Designing a nanobody against a bacterial CBS domain-containing protein

The target is a bacterial CBS domain-containing protein, with this sequence: MKTVTKKEEKVRDRMSSSVISVTSDDTLKTAMDLLARKKIRELPVIEKSRLVGIVTDRDLREIAPSYPLFRDSQEIHQHLKRLKVANAMTVDPLVIDPEAPLVSAAEILLRYQIGSLPVVENQRVVGIVSVSDILKAYIEQNRRGQKKA

The starting nanobody, numbered sequentially along its chain, is: DVQLVESGGGLVHPGGSLRLSCAASGRTISTYTMGWFRQAPGKDREFVAAIVWSGSFTYYADSVQGRFTISRDNDKNSVYLQMNSLKPEDTAVYYCAATERRKRLTYSENYDYWGRGTQVTVSS

The two are predicted to dock like this:
């Protein structure tokens, strides 16, 4: 009841503006390698500068290893080379505007149980905001509050 | 429910063109992703093309990329497949399909509504 919010943080204040993406015709192997190498969990799928989908490491796991028999990384990689991002991606993904309140991003992430949101302005992807970004904001705000309390 | 009826199939020589139509009724298709699939005798049904509900994204099987164009007209509650540069291997029954799903749109099991199909035959 005594929560004080002095300034509303916006999505742009916490988003990552360095966006790594794929196209719908890229192989799932390429997508998996990017996710692993960049240590990220989601890739926007972009065609002609527009967001058309999103593909996650969970999507890749759901498609590639249908049975426990394919636990060898080489077998998984060969299987993923035959498939395209379009085979696994979610089309028309949820997005958020960089001017939206950060709490709105948090509500969407929680409600839909997703790990990140593409940030879109003028039909272009300008960033990604993640659960980690929300948590960092929360931690930073509470460290200031604890220090003064 | 959505009912789908394909038309426009027929016999055509190699190199020719056909335009398939899929008329929907029962409900508007404005919230549906629409797809075309085909099945040749003795073969599995295969993906041909899809167009999302907004029209902003289309996707094609490699075998038809550059030759086929999917389109939709929500005012006429219809979907079309323009097939150019037809080859004998395009011979199949072509099916229109609809889904509200937004994932795995190249897989036939994710489409909830199907037409009866229209025959396309490409031969000399």
């Amino acid at each position: 009841m005594k929560t004080v919010t002095k300034k509303e943080e916006k999505v742009r204040d916490r988003m990552s503006s360095s966006v790594i993406s794929v196209t719908s015709d890229d192989t799932l192997k390429t997508a998996m390698d990017l996710l692993a190498r960049k240590k990220i969990r989601e890739l926007p799928v972009i065609e002609k500068s527009r967001l058309v989908g999103i593909v996650t490491d969970r999507d890749l796991r759901e498609i590639a290893p249908s049975y426990p028999l394919f636990r060898d990384s080489q077998e998984i990689h060969q299987h993923l080379k035959r498939l395209k991002v379009a085979n696994a991606m979610t089309v028309d993904p949820l997005v958020i505007d960089p001017e939206a309140p950060l709490v709105s991003a948090a509500e969407i992430l929680l409600r839909y149980q997703i790990g990140s949101l593409p940030v879109v302005e003028n039909q272009r992807v300008v960033g990604i905001v993640s659960v980690s970004d929300i948590l960092k904001a929360y931690i930073e705000q509470n460290r200031r509050g604890q220090k003064k309390a | 429910d959505v009912q789908l009826v394909e038309s426009g199939g027929g016999l055509v020589h190699p190199g020719g063109s056909l335009r398939l139509s899929c008329a929907a009724s029962g409900r508007t298709i404005s919230t549906y992703t629409m797809g075309w699939f085909r099945q040749a005798p003795g073969k599995d049904r295969e993906f041909v093309a899809a167009i999302v509900w907004s029209g902003s994204f289309t996707y094609y099987a490699d075998s038809v990329q550059g030759r086929f164009t999917i389109s939709r007209d929500n005012d006429k509650n219809s979907v079309y497949l323009q097939m150019n540069s037809l080859k004998p291997e395009d011979t199949a029954v072509y099916y229109c399909a609809a889904t509200e799903r937004r994932k795995r749109l190249t897989y036939s099991e994710n489409y909830d509504y199907w037409g009866r199909g229209t025959q396309v035959t490409v031969s000399s």

All structures and binding effects described here are computed predictions, not experimental measurements.

1. Phe57Arg/Arg102Leu ranks worse than the starting sequence, and the model finds no reliable pose. In the parent, CDR2's Phe57 rests on target Ser24, Val52 and Met89, while CDR3's Arg102 hydrogen-bonds to the backbone of target Val91 and Asp92. Arginine probably suits that largely greasy patch poorly, and a leucine side chain cannot form hydrogen bonds.

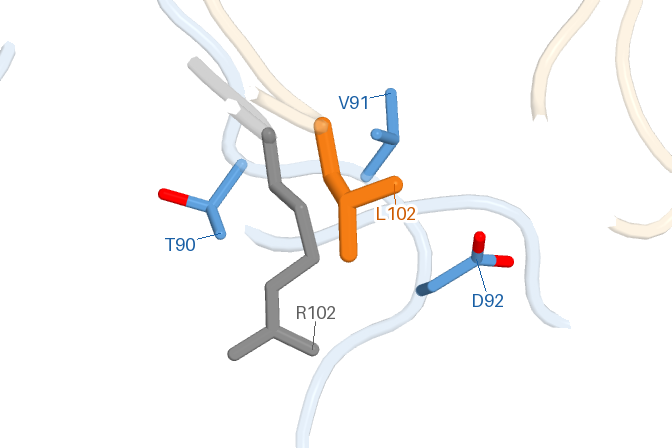
Arg102Leu laid onto the parent's pose near target Thr90, Val91 and Asp92, with the old side chain gray, the new one orange and target residues blue. Each close-up shows one of several predicted models, with close polar atoms joined by dashes; the text goes by what most predictions agree on, which may be fewer bonds.

2. Val52Ser/Arg104Pro is predicted to be deleterious, with no dependable placement on the target. The parent's Val52 (CDR2) lies against target Val91, and its Arg104 (CDR3) forms a salt bridge with target Glu62. Serine offers less nonpolar surface and proline constrains the backbone, so either could be responsible.

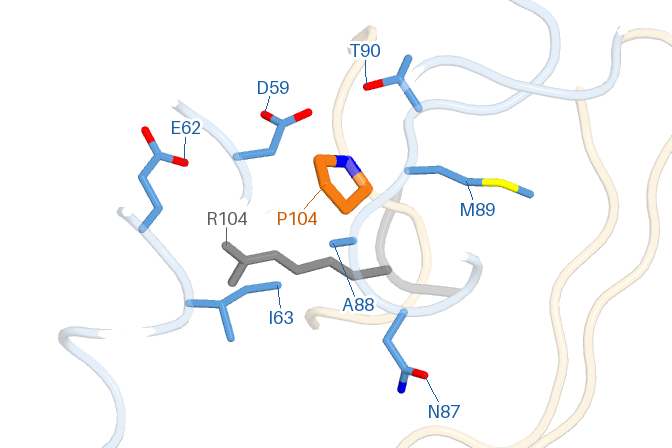
Arg104Pro near target Asp59, Glu62 and Ile63.

3. With Val52Asn/Arg104Lys, the modelled interaction gets stronger. Binder position 52 trades its contact with target Val91 for packing and a hydrogen bond with Asp92, a natural partner for an amide. Lys104 preserves the salt bridge to target Glu62. The new hydrogen bond is a plausible source of the gain, though it is not tested alone. This variant becomes the parent sequence.

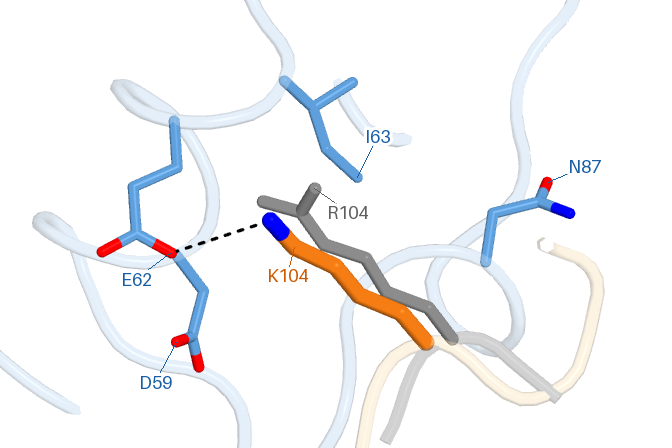
Arg104Lys near target Asp59, Glu62, Ile63 and Asn87.

4. Thr33Leu/Trp53Gln/Lys103Asn is predicted to be neutral. Leu33 in CDR1 only grazes target Val91, and Gln53 loses tryptophan's hydrogen bond to Asp92. Asn103 still meets target Thr90 but gives up lysine's salt bridges to Asp59 and Glu62. Other binder contacts with Val91 and Asn87 fade, while Tyr59 reaches target Lys84. The contacts do not explain why these losses cost so little. The parent is retained.

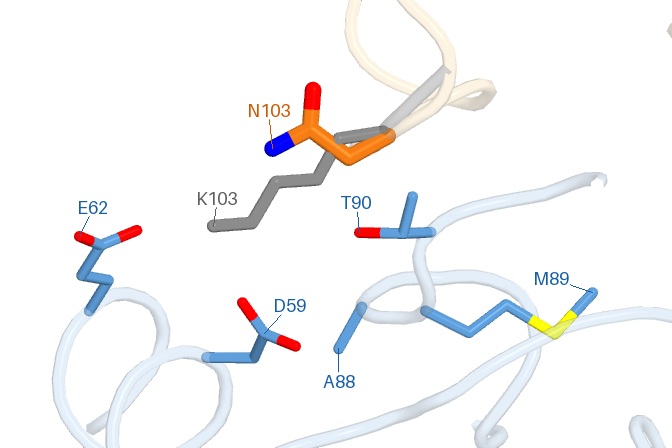
Lys103Asn near target Asp59, Glu62 and Thr90.

5. Lys103Asn/Lys104Ile ranks far worse, leaving the pose uncertain. These CDR3 lysines supply the parent's salt bridges to target Asp59 and Glu62. Since variant 4 tolerates Asn103, the trouble may be isoleucine's branched shape at 104, or the removal of both charges in this setting.

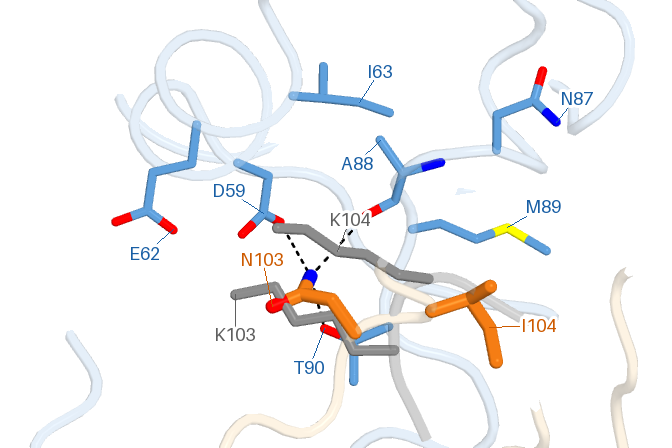
Lys103Asn/Lys104Ile near target Asp59, Glu62, Ile63 and Thr90.

6. Trp53Ser/Phe57Trp is predicted to be beneficial. Like phenylalanine, Trp57 covers target Val52, Met89 and Val91, but it adds a hydrogen bond to Ser24. An indole, with its broad face and NH group, seems well suited to a nonpolar patch with a polar rim. Binder Tyr59 also settles against Ser24, while Ser53 gives up the old hydrogen bond and only brushes Asp92. Both substitutions carry forward.

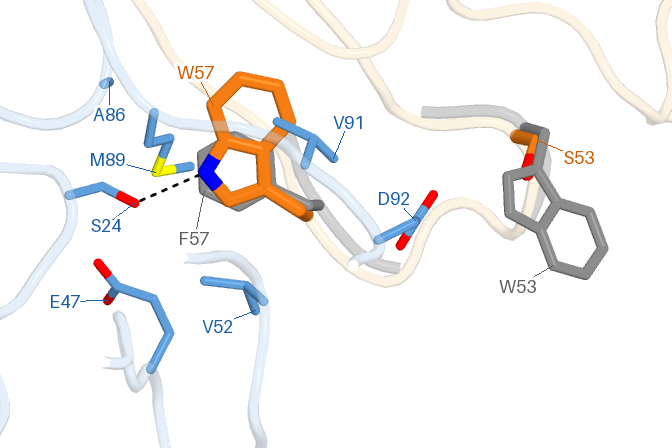
Trp53Ser/Phe57Trp near target Ser24, Val52, Met89, Val91 and Asp92.

7. For Arg102Glu/Leu105Trp, the modelled interaction gets much weaker, and no convincing pose emerges. In the parent, Arg102 bonds to the target backbone at Val91 and Asp92, and Leu105 sits against Val91. Glutamate may be repelled by Asp92, and tryptophan may be too bulky for leucine's place.

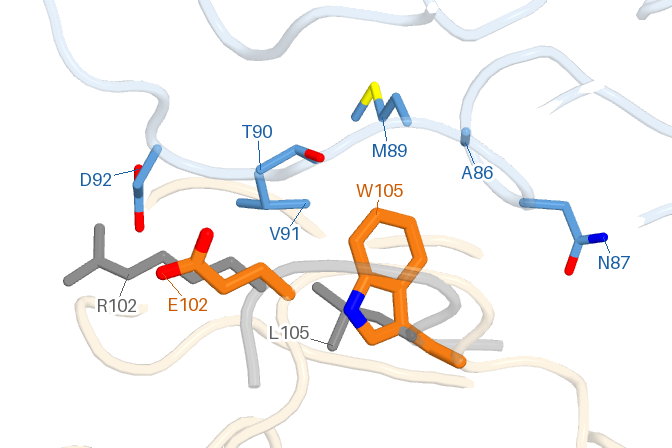
Arg102Glu/Leu105Trp near target Thr90, Val91 and Asp92.

8. Tyr59Lys/Leu105Ile/Tyr107Thr ranks worse. Binder Tyr59, in CDR2, spans target Ser24, Lys84 and Ala86, whereas lysine keeps only Ala86. Ile105 maintains the Val91 contact, but Thr107 in CDR3 loses tyrosine's hold on target Asn87. The salt bridge from framework Asp62 to target Lys84 also disappears. Losing two aromatic rings probably outweighs the new hydrogen bonds from Ser53 to target Asp92.

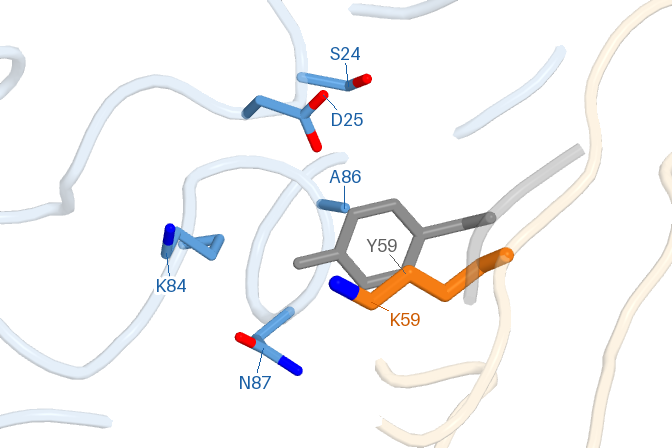
Tyr59Lys near target Ser24, Asp25, Lys84 and Ala86.

9. Ser56Asn/Tyr59Trp leaves the ranking about the same. Asn56 in CDR2, like serine, only skims the target. Trp59 keeps tyrosine's partners and adds target Asp25, but binder Asp62 loses its bridge to Lys84 and Tyr107 slips off Asn87. The gains and losses may cancel, and the parent sequence stays.

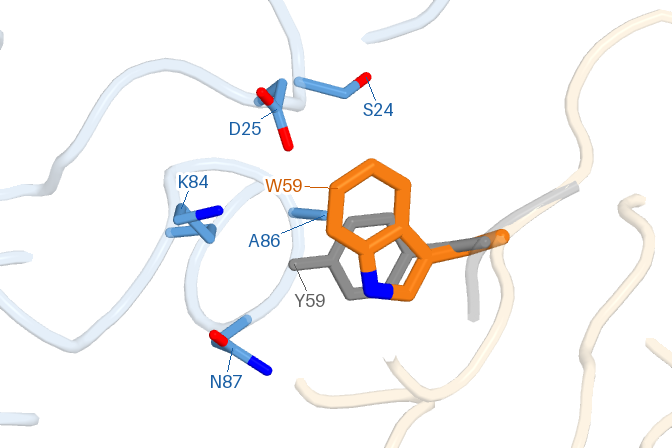
Tyr59Trp near target Ser24, Asp25, Lys84 and Ala86.

10. Tyr59Ser/Lys103Arg/Lys104Asn is predicted to be strongly deleterious, and the model cannot settle on a pose. Serine removes the ring that lies on target Ser24, Lys84 and Ala86. Arginine keeps the charge that Lys103 offers target Asp59 and Glu62, though in a different shape, and Lys104 makes only glancing contacts in this parent. The lost ring is a reasonable suspect, but the three effects cannot be separated.

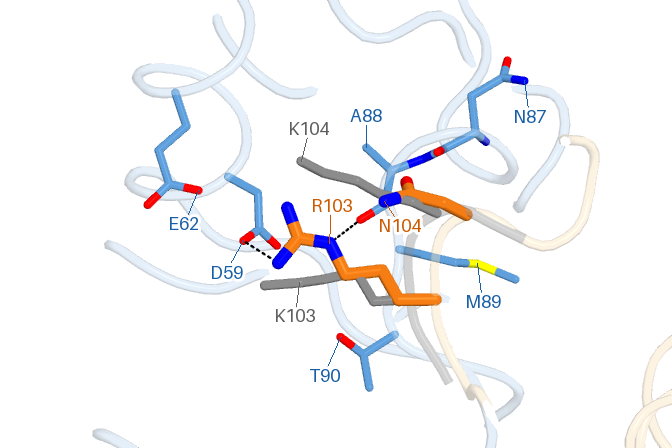
Lys103Arg/Lys104Asn near target Asp59, Glu62, Asn87 and Met89.

11. Thr33Asn/Tyr107Phe ranks better. Phe107 keeps tyrosine's contact with target Asn87 and also reaches Ile63, suggesting that a less polar ring suits this spot between helical residues. Asn33 comes lightly against target Val91 and Asp92, where threonine had no lasting contact. Binder Arg102 gains a hydrogen bond to the Val91 backbone, although Lys103 lets go of Glu62. This is the new parent sequence.

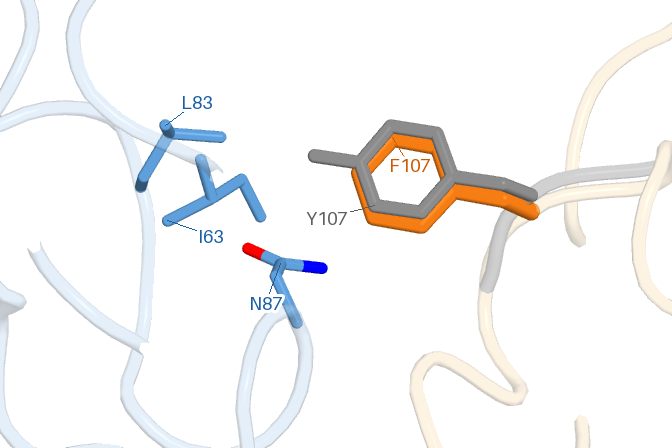
Tyr107Phe near target Ile63, Leu83 and Asn87.

12. Ser56Pro/Tyr59Lys makes the modelled interaction much weaker, with no trustworthy pose. The parent's Ser56 hardly meets target Asp92, but Tyr59 now hydrogen-bonds to Asp25 as well as lying on Ser24 and Ala86. Variant 8 retains a pose with Lys59, so proline may add to the damage by distorting CDR2 next to Trp57.

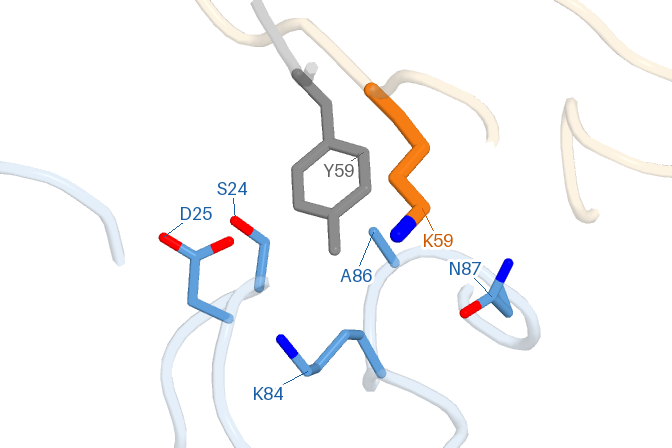
Tyr59Lys near target Ser24, Asp25 and Ala86.

13. Ser56Thr/Lys104Phe/Phe107Trp is predicted to be beneficial. Lys104, whose remaining contact is a backbone hydrogen bond with target Met89, gives way to a ring nestled against Asp59, Glu62, Ile63 and Ala88. Trp107 extends beyond Ile63 and Asn87 to target Tyr67 and Leu83, and hydrogen-bonds to the Asn87 backbone. Thr56 meets target Arg50, while binder Asn52 and Lys103 pick up Val91 and Thr90, respectively. The two rings probably help by burying the nonpolar surface around Ile63, though neither is tested alone. All three substitutions join the parent.

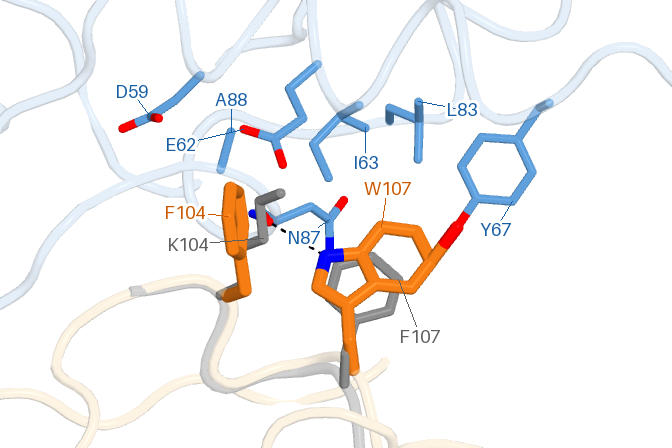
Lys104Phe/Phe107Trp near target Glu62, Ile63, Tyr67, Leu83, Asn87 and Ala88.

14. Ser54His/Tyr59Arg/Trp107Met ranks worse. His54 in CDR2 stays as marginal to target Asp92 as serine. Arg59 forms a salt bridge with target Asp25 and keeps Ala86 but leaves Ser24, and Met107 retains only Ile63 of tryptophan's partners. Binder Asn52 also loses Val91, Trp57 its Ser24 hydrogen bond, and Asp62 its bridge to Lys84. The new charge pair apparently cannot repay these losses.

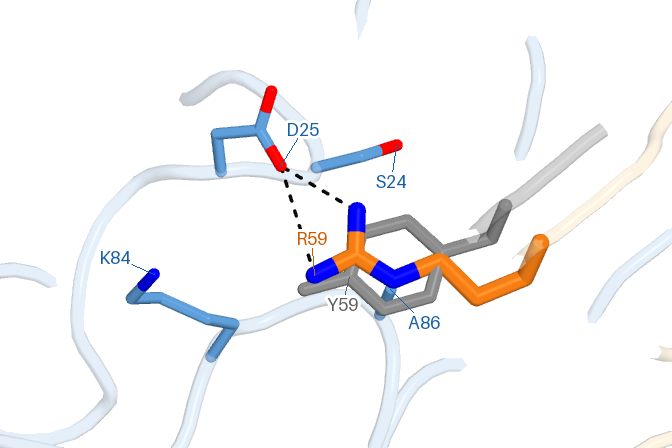
Tyr59Arg near target Ser24, Asp25, Lys84 and Ala86.

15. Arg102Phe/Leu105Phe is predicted to be strongly deleterious, and the binder's position becomes uncertain. In the parent, Arg102 lies along target Thr90 and Val91 and bonds to the Val91 and Asp92 backbone, with Leu105 also against Val91. Phenylalanine cannot replace arginine's side-chain hydrogen bonds, and two rings may crowd this loop.

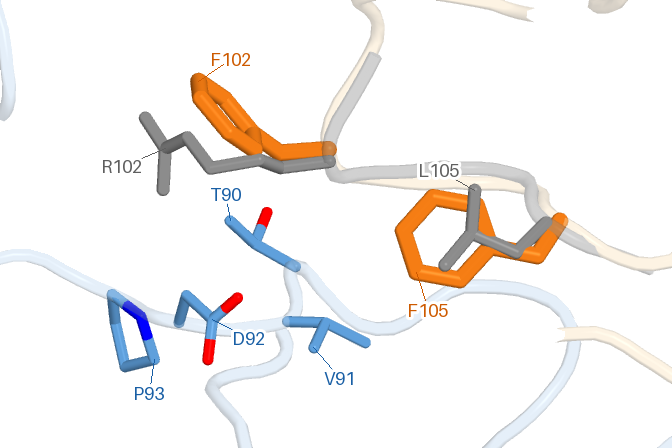
Arg102Phe/Leu105Phe near target Thr90, Val91, Asp92 and Pro93.

The best design overall is variant 13, which ranks far better than the start and has a confidently predicted interface. It carries Thr33Asn/Val52Asn/Trp53Ser/Ser56Thr/Phe57Trp/Arg104Phe/Tyr107Trp.

Its sequence is: DVQLVESGGGLVHPGGSLRLSCAASGRTISTYNMGWFRQAPGKDREFVAAINSSGTWTYYADSVQGRFTISRDNDKNSVYLQMNSLKPEDTAVYYCAATERRKFLTWSENYDYWGRGTQVTVSS

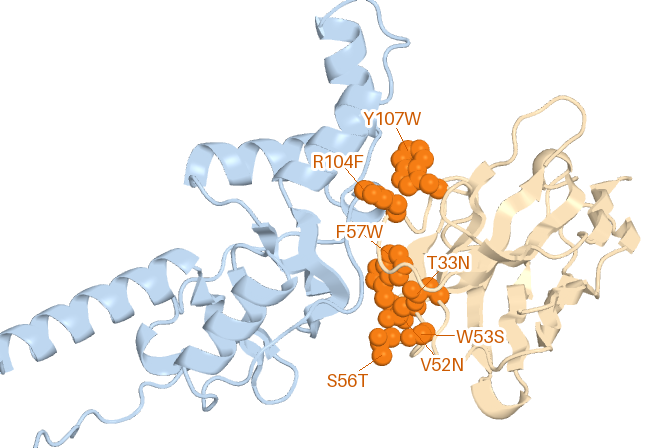
The final complex, with the target pale blue, the binder pale orange and side chains that differ from the start as orange spheres.

The predictions favor aromatic side chains on two patches of this target. In CDR3, Phe104 and Trp107 cover the area around target Ile63, Tyr67, Leu83 and Ala88. In CDR2, Trp57 covers target Val52, Met89 and Val91, while Tyr59 lies on Ser24 and Ala86 and bonds to Asp25.

At the target's Thr90 to Asp92 loop, the models prefer arginine at binder position 102, a hydrogen-bonding amide at 52 and a moderate aliphatic side chain such as leucine at 105. Binder Thr106 bonds to target Asn87 and Asp62 pairs with Lys84, though neither is varied. Lys103 pairs with target Asp59 but looks less essential.

The predictions argue against replacing Arg102, putting large rings at 105, giving up the rings at 57, 59 or 107, and placing proline at 56 or 104. Because every variant combines substitutions, these preferences for individual positions remain inferences.